Client: The target is the UPF0102 protein CGSHiGG_01960 from Haemophilus influenzae.

Target sequence: MFSLKRQQGASFEHQARLFLESKGLTFIAANQNFKCGELDLIMNDKETIVFVEVRQRSHSAYGSAIESVDWRKQQKWLDAANLWLAKQNMSLEDANCRFDLIAFGKTPQDIQWIPNFLD

Starting antibody Fv, numbered sequentially along its heavy (H:) and light (L:) chains: VH: EVQLVESGGGLVQPGGSLRLSCAASGFTYSTRIMHWVRQAPGKGLEWVGAINMRTGITNYADSVKGRFTISADTSKNTAYLQMNSLRAEDTAVYYCARPVSRRYIHVFGYWGQGTLVTVSS VL: DIQMTQSPSSLSASVGDRVTITCRASQVISSYLAWYQQKPGKAPKLLIYAASTLQSGVPSRFSGSGSGTDFTLTISSLQPEDFATYYCQQWFDFPLTFGQGTKVEIK

A model of the two together, with the target as the first chain:
Amino acid sequence: MFSLKRQQGASFEHQARLFLESKGLTFIAANQNFKCGELDLIMNDKETIVFVEVRQRSHSAYGSAIESVDWRKQQKWLDAANLWLAKQNMSLEDANCRFDLIAFGKTPQDIQWIPNFLD
Amino acid sequence: EVQLVESGGGLVQPGGSLRLSCAASGFTYSTRIMHWVRQAPGKGLEWVGAINMRTGITNYADSVKGRFTISADTSKNTAYLQMNSLRAEDTAVYYCARPVSRRYIHVFGYWGQGTLVTVSS
Amino acid sequence: DIQMTQSPSSLSASVGDRVTITCRASQVISSYLAWYQQKPGKAPKLLIYAASTLQSGVPSRFSGSGSGTDFTLTISSLQPEDFATYYCQQWFDFPLTFGQGTKVEIK
């Protein structure tokens, strides 16, 4: 049996996709894994490729999903995006793309969307 | 033309405070990360801290943590370095710097001219 | 913190000489290394990033190599404008750290 935390994690990524689709974005891919890092969700917003990081806010007194974005992970996220774009014959320098953060609280309905998180 | 301009440097006594500004212009691709790097007279380079100007998320070197605060005003495309409890060892030229590209956000491709902070009795 | 150690601290060279500067990291940093040039009274200028990628506008006599812990900046034929101080910088982990610098002087 899969743990509830594993199922809940997959549910949040799916809920992030549904939320963004409700905002007019279309799905490209999910869970793209590279040696240097991973991409949770890739969406299309008209002509813009959107790399989406999906996080759950911490319940600790000191944490939130935004505060849990580690400065170390930012470069790994960019490296993974560049590798994915290279498979599409593009690069970070020439692609029309952006990086968004979606943070969930206790439930999928408690959602925060931060467009252009890195740009 | 990409340009970074620091201002606000000067002479201040130990224990004092000073606020530096870094105004950015001419960027066609907006990387929202701004770094502060300092150089004591005759010495090497030391990273001070950084801000994501869109989110306000910061990171600091241990030598300044708790004394320095980085902030931003995105409407002015300007970052600030608030320096409190200044010490003689904080005497340096302070540079702001921006990433070389959106891929390499911790590599300093663009630098201001620097502003001198002197902490002396 | 990742300590970056440059060698030599200074060197004297003539125009036309091949110059080699090394940088050693206190731990493995993959290829997360950049090189900067600084002239007196000026801000640093980026030369090389990702260990070996030449920045736009930088002359091809500059090259970088290495991975892991040991890195080298090479100037194949030193020019008068290359007399400066050179710094390496890692961005593998925080805090971001620089080497102590290598001053290249006229012989």

Consultant: Every structure and outcome here is a computer prediction, not a measurement.

Client: The first round makes S to R at position H:30, which grazes target D119, and T to I at H:55, which rests against target F117. Would this variant bind better or worse than the start?

Consultant: Better, by prediction, so it becomes the incumbent. H:R30 still only grazes D119, while H:I55 lies against both I114 and F117. A greasier side chain plausibly suits that hydrophobic patch, though the paired edits share the credit.

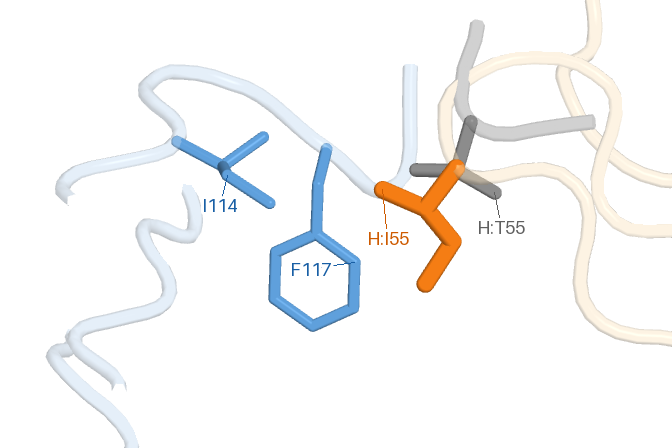
T to I at H:55 beside target I114 and F117, with the old side chain gray, the new one orange and target residues blue. The close-ups each come from a single predicted structure, whose polar contacts are dashed; some don't hold up in repeat predictions, and the text doesn't count them.

Client: Next is I to R at H:105 in CDR-H3. The isoleucine touches target Q74 and L78, and its backbone hydrogen-bonds to Q75. Does this disrupt association?

Consultant: Yes, predicted association suffers. The arginine keeps L78 and hydrogen-bonds to Q74 and the L118 backbone, but the Q75 bond goes, and H:R32 loses contacts with target L118 and D119. A long, charged side chain may fit poorly against this helix.

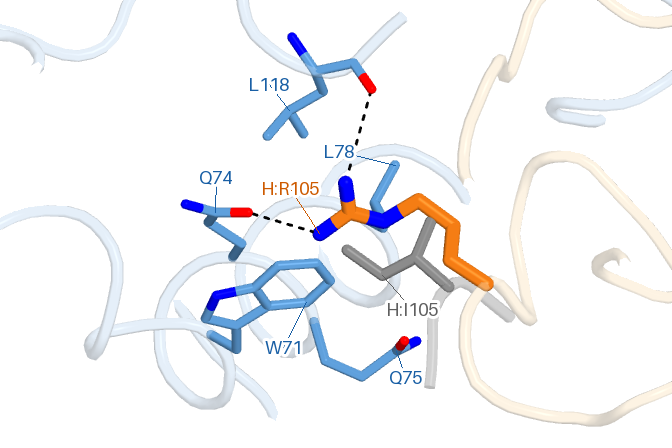
I to R at H:105, with target W71, Q74, Q75, L78 and L118.

Client: Take R to Q at H:103 with D to E at L:93. H:R103 forms a salt bridge with target D79 and touches Q75, N82 and L92; L:D93 forms one with target R72. Does binding strengthen over the incumbent?

Consultant: No, predicted binding weakens sharply. H:Q103 keeps its neighbors but offers D79 only a hydrogen bond, and L:E93 makes no lasting contact. Losing both charge pairs probably hurts, though their shares cannot be separated.

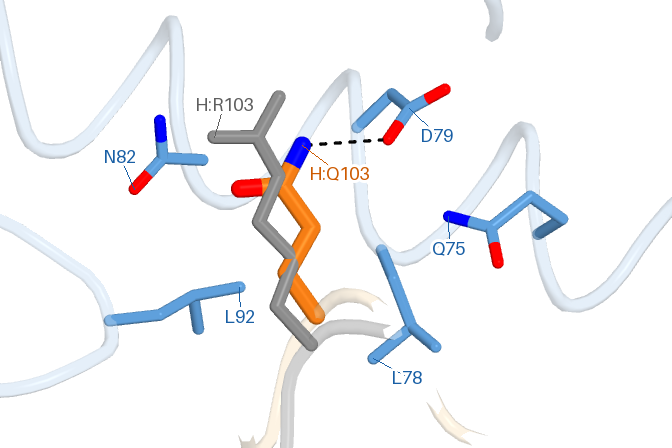
R to Q at H:103, with target Q75, L78, D79, N82 and L92.

Client: Now I to T at H:55, which sits on target I114 and F117, plus F to Y at L:92, which brushes target K76. Gain, loss or no change?

Consultant: A predicted loss. H:T55 gives up I114, and L:Y92 remains marginal. That agrees with the first round in suggesting a hydrophobic preference at H:55, though again two edits are involved.

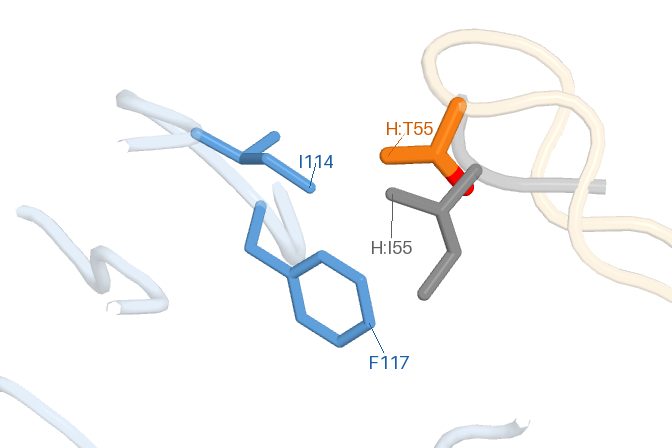
I to T at H:55, with target I114 and F117.

Client: What about I to L at H:57, which leans on target W71? Better or worse than the incumbent?

Consultant: Neither; the prediction is about the same, and the incumbent stays. Leucine also leans on W71, so either hydrophobic shape seems to serve.

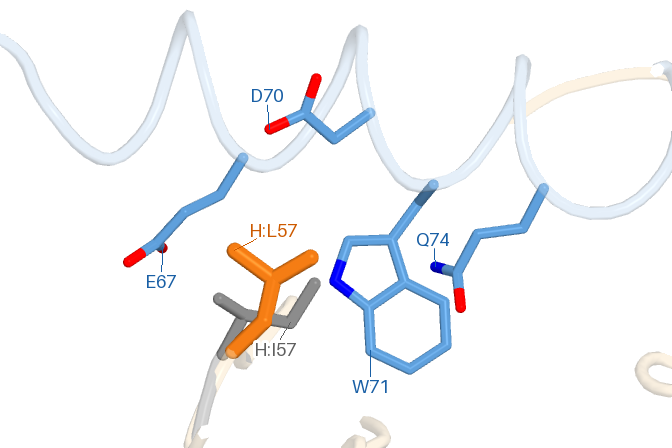
I to L at H:57, with target E67, D70, W71 and Q74.

Client: This round makes T to I at H:58, whose backbone hydrogen-bonds to target W71. Is association disrupted?

Consultant: Yes, severely in the prediction, which finds no reliable bound arrangement. The contacts don't explain this, since isoleucine has the same backbone. The threonine may help hold the shape of CDR-H2.

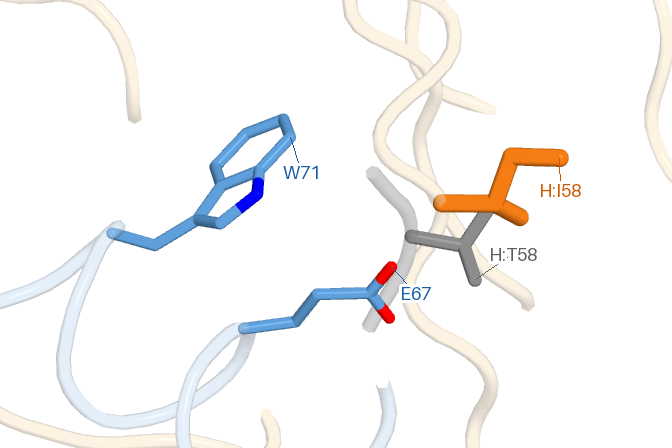
T to I at H:58, with target E67 and W71.

Client: Consider R to L at H:102. The arginine hydrogen-bonds to the backbone of target C97 and forms a salt bridge with D119. Does stronger binding result?

Consultant: No, predicted binding is far weaker, and the complex cannot be placed with confidence. Leucine's side chain can make neither interaction, which suggests the arginine is an anchor.

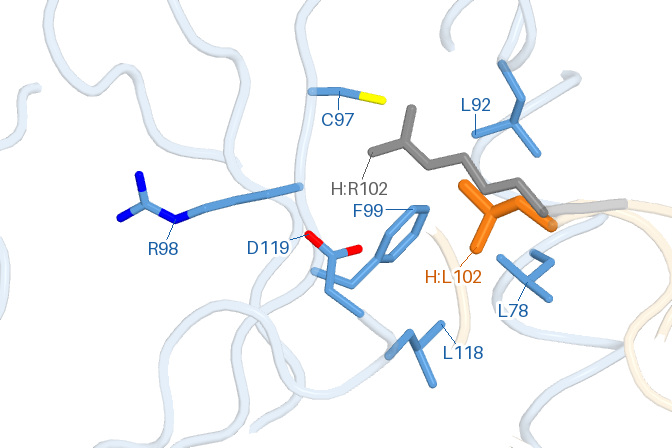
R to L at H:102, with target L78, L92, C97, R98, F99, L118 and D119.

Client: Then R to H at H:54 with T to V at H:58. The arginine lies on target F117 and bonds to the P115 backbone; the threonine has its backbone bond to W71. Gain, loss or no change?

Consultant: A large predicted loss, with no trustworthy docking. Valine, like isoleucine, removes the hydroxyl at H:58, which might be enough, so the histidine cannot be judged separately.

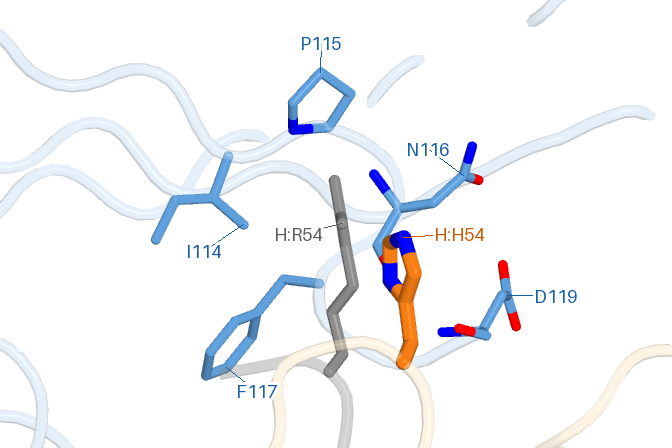
R to H at H:54, with target I114, P115, N116, F117 and D119.

Client: Suppose N to E at H:52 and I to R at H:57. Both touch target W71, and the asparagine hydrogen-bonds to the F117 backbone. Would that bind better or worse?

Consultant: Worse than the incumbent, as modelled. H:E52 only skims target Q74, and H:R57 skims V69 and Q74. Both leave W71, and H:R54 and H:I55 slip off F117. Charged groups appear ill suited to this aromatic surface.

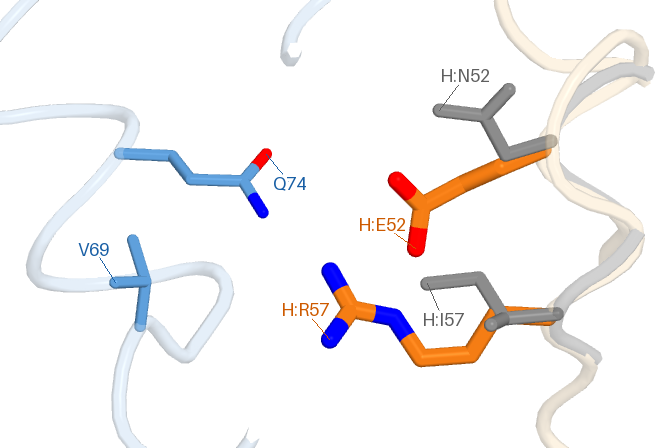
I to R at H:57 and N to E at H:52 near target V69 and Q74, with the old binder laid onto the new pose.

Client: Another pair is I to Y at H:57, next to target W71, and W to H at L:91, which presses on target Q75. Does it disrupt association?

Consultant: Yes, predicted association drops steeply. H:Y57 keeps W71, adds E67 and V69, and hydrogen-bonds to the V69 backbone. But L:H91 has no stable contact, and the H:T58 bond to W71 disappears. The smaller ring at L:91 or the bulkier one at H:57 could be responsible.

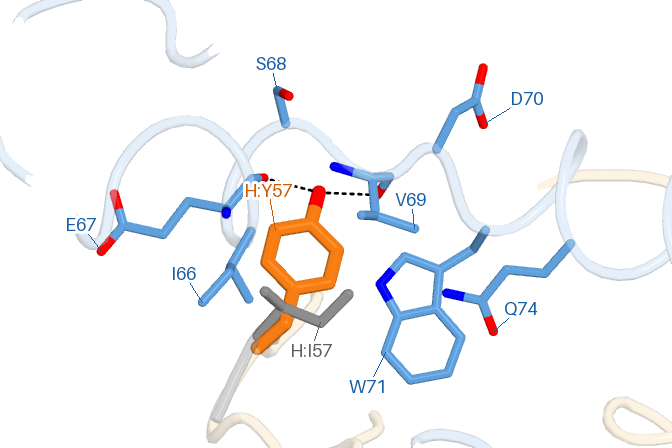
I to Y at H:57, with target I66, E67, S68, V69, D70, W71 and Q74.

Client: How about F to E at L:92, where the phenylalanine hardly reaches target K76? Is binding stronger than the incumbent's?

Consultant: Yes, stronger binding is predicted, making this the new incumbent. L:E92 forms salt bridges with target R72 and K76, plus a backbone hydrogen bond to R72. L:D93 loses its own bridge to R72, while L:Y32 gains a hydrogen bond to K76. An acid likely complements this basic helix face better than a ring does.

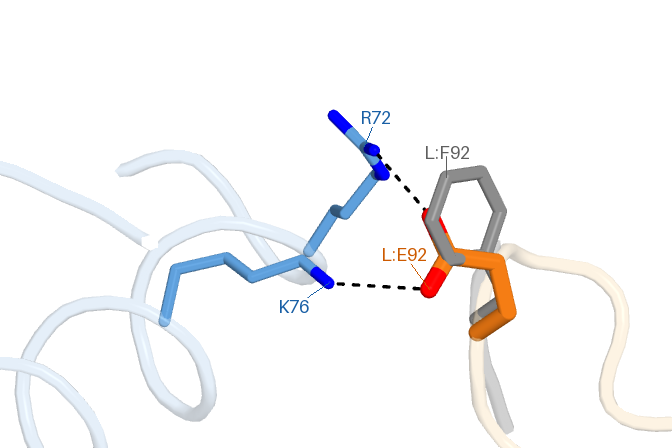
F to E at L:92, with target R72 and K76.

Client: Next, R to V at H:102 and Y to D at L:32. The arginine bonds to the backbones of target L92 and C97 and pairs with D119; the tyrosine hydrogen-bonds to target K76 and D79. Gain, loss or no change?

Consultant: A heavy predicted loss. H:V102 merely rests on target L92 and E93, and L:D32 has no persistent contact. The valine echoes the leucine result, while the aspartate may be too short or repelled by D79; its own cost is unknown.

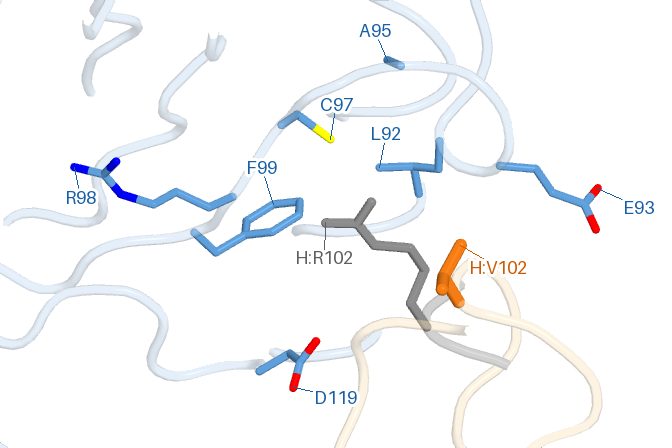
R to V at H:102, with target L92, E93, A95, C97, R98, F99 and D119.

Client: In CDR-H1, take T to S at H:31 and R to P at H:32. The threonine grazes target L118; the arginine lies along F117, L118 and D119 and bonds to the N116 and D119 backbones. Better or worse?

Consultant: Better in the prediction, and the incumbent now carries both edits. H:S31 lightly touches L118 and D119, and H:P32 sits against them without the arginine's hydrogen bonds. H:R30 settles onto D119. The contacts don't clearly explain the gain; proline may stiffen the loop, but neither edit is tested alone.

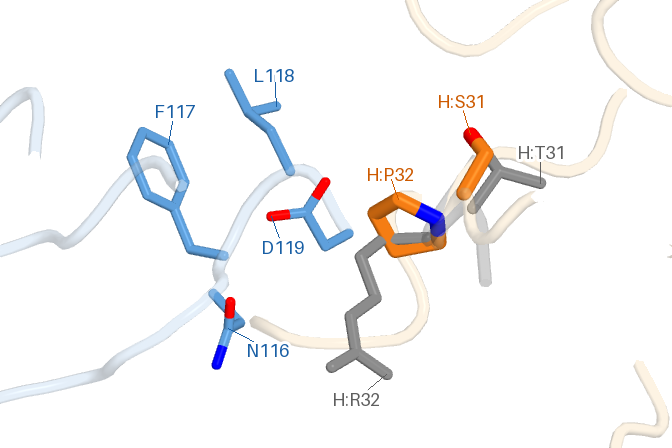
R to P at H:32 and T to S at H:31, with target N116, F117, L118 and D119.

Client: Now P to M at H:32, which contacts target L118 and D119, and I to T at H:105, which covers target Q74, Q75 and L78. Is association disrupted?

Consultant: Yes, it is predicted to weaken. H:M32 keeps both contacts and adds a backbone hydrogen bond to L118, but H:T105 has only a hydrogen bond to Q74. As with arginine, a polar residue may replace the isoleucine poorly, though losing the proline could also contribute.

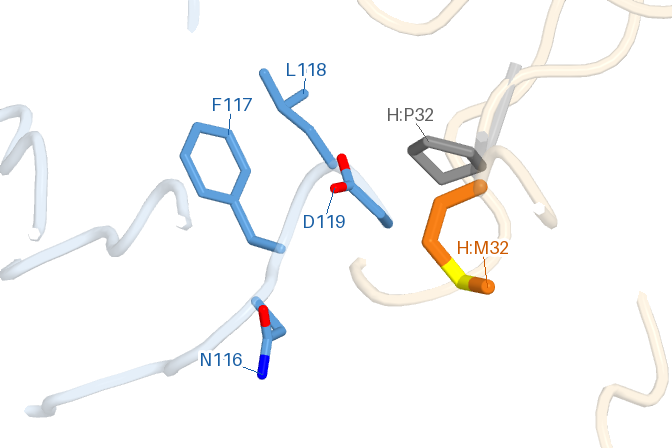
P to M at H:32, with target N116, F117, L118 and D119.

Client: Which design is best overall?

Consultant: The round thirteen design, predicted to bind far better than the start, with a confidently modelled interface. It carries S to R at H:30, T to S at H:31, R to P at H:32, T to I at H:55 and F to E at L:92.

Final sequence: VH: EVQLVESGGGLVQPGGSLRLSCAASGFTYRSPIMHWVRQAPGKGLEWVGAINMRIGITNYADSVKGRFTISADTSKNTAYLQMNSLRAEDTAVYYCARPVSRRYIHVFGYWGQGTLVTVSS VL: DIQMTQSPSSLSASVGDRVTITCRASQVISSYLAWYQQKPGKAPKLLIYAASTLQSGVPSRFSGSGSGTDFTLTISSLQPEDFATYYCQQWEDFPLTFGQGTKVEIK

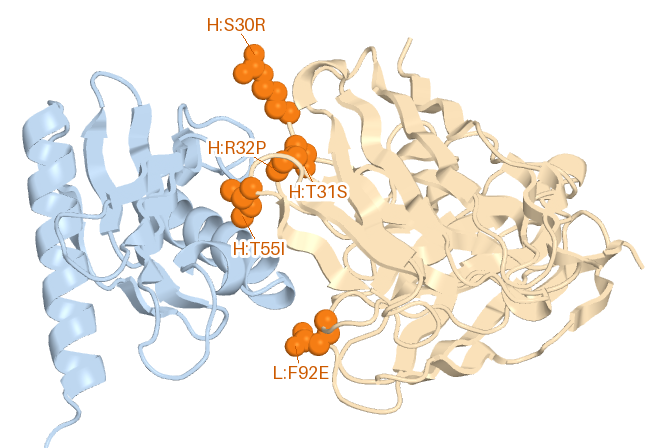
The whole final complex, with the target pale blue, the binder pale orange and side chains that differ from the start as orange spheres.

Client: So what does this target want from a binder?

Consultant: The predictions favor uncharged packing around target W71, supplied by H:I33, H:A50, H:N52, H:N59, H:H106, L:F94 and isoleucine or leucine at H:57. They favor hydrophobic side chains at H:55 for target I114 and F117, and at H:105 for L78.

They also favor matched charges: arginine at H:102 for target D119 and the C97 backbone, and glutamate at L:92 for R72 and K76. Arginine at H:103 for D79, proline at H:32, L:Y32 and L:W91 look worth keeping, though that evidence comes from paired edits.

The predictions argue against replacing H:T58 with a branched hydrophobe, putting aliphatic residues at H:102, placing charges at H:52 and H:57, or trading the packing of H:I105 for new hydrogen bonds.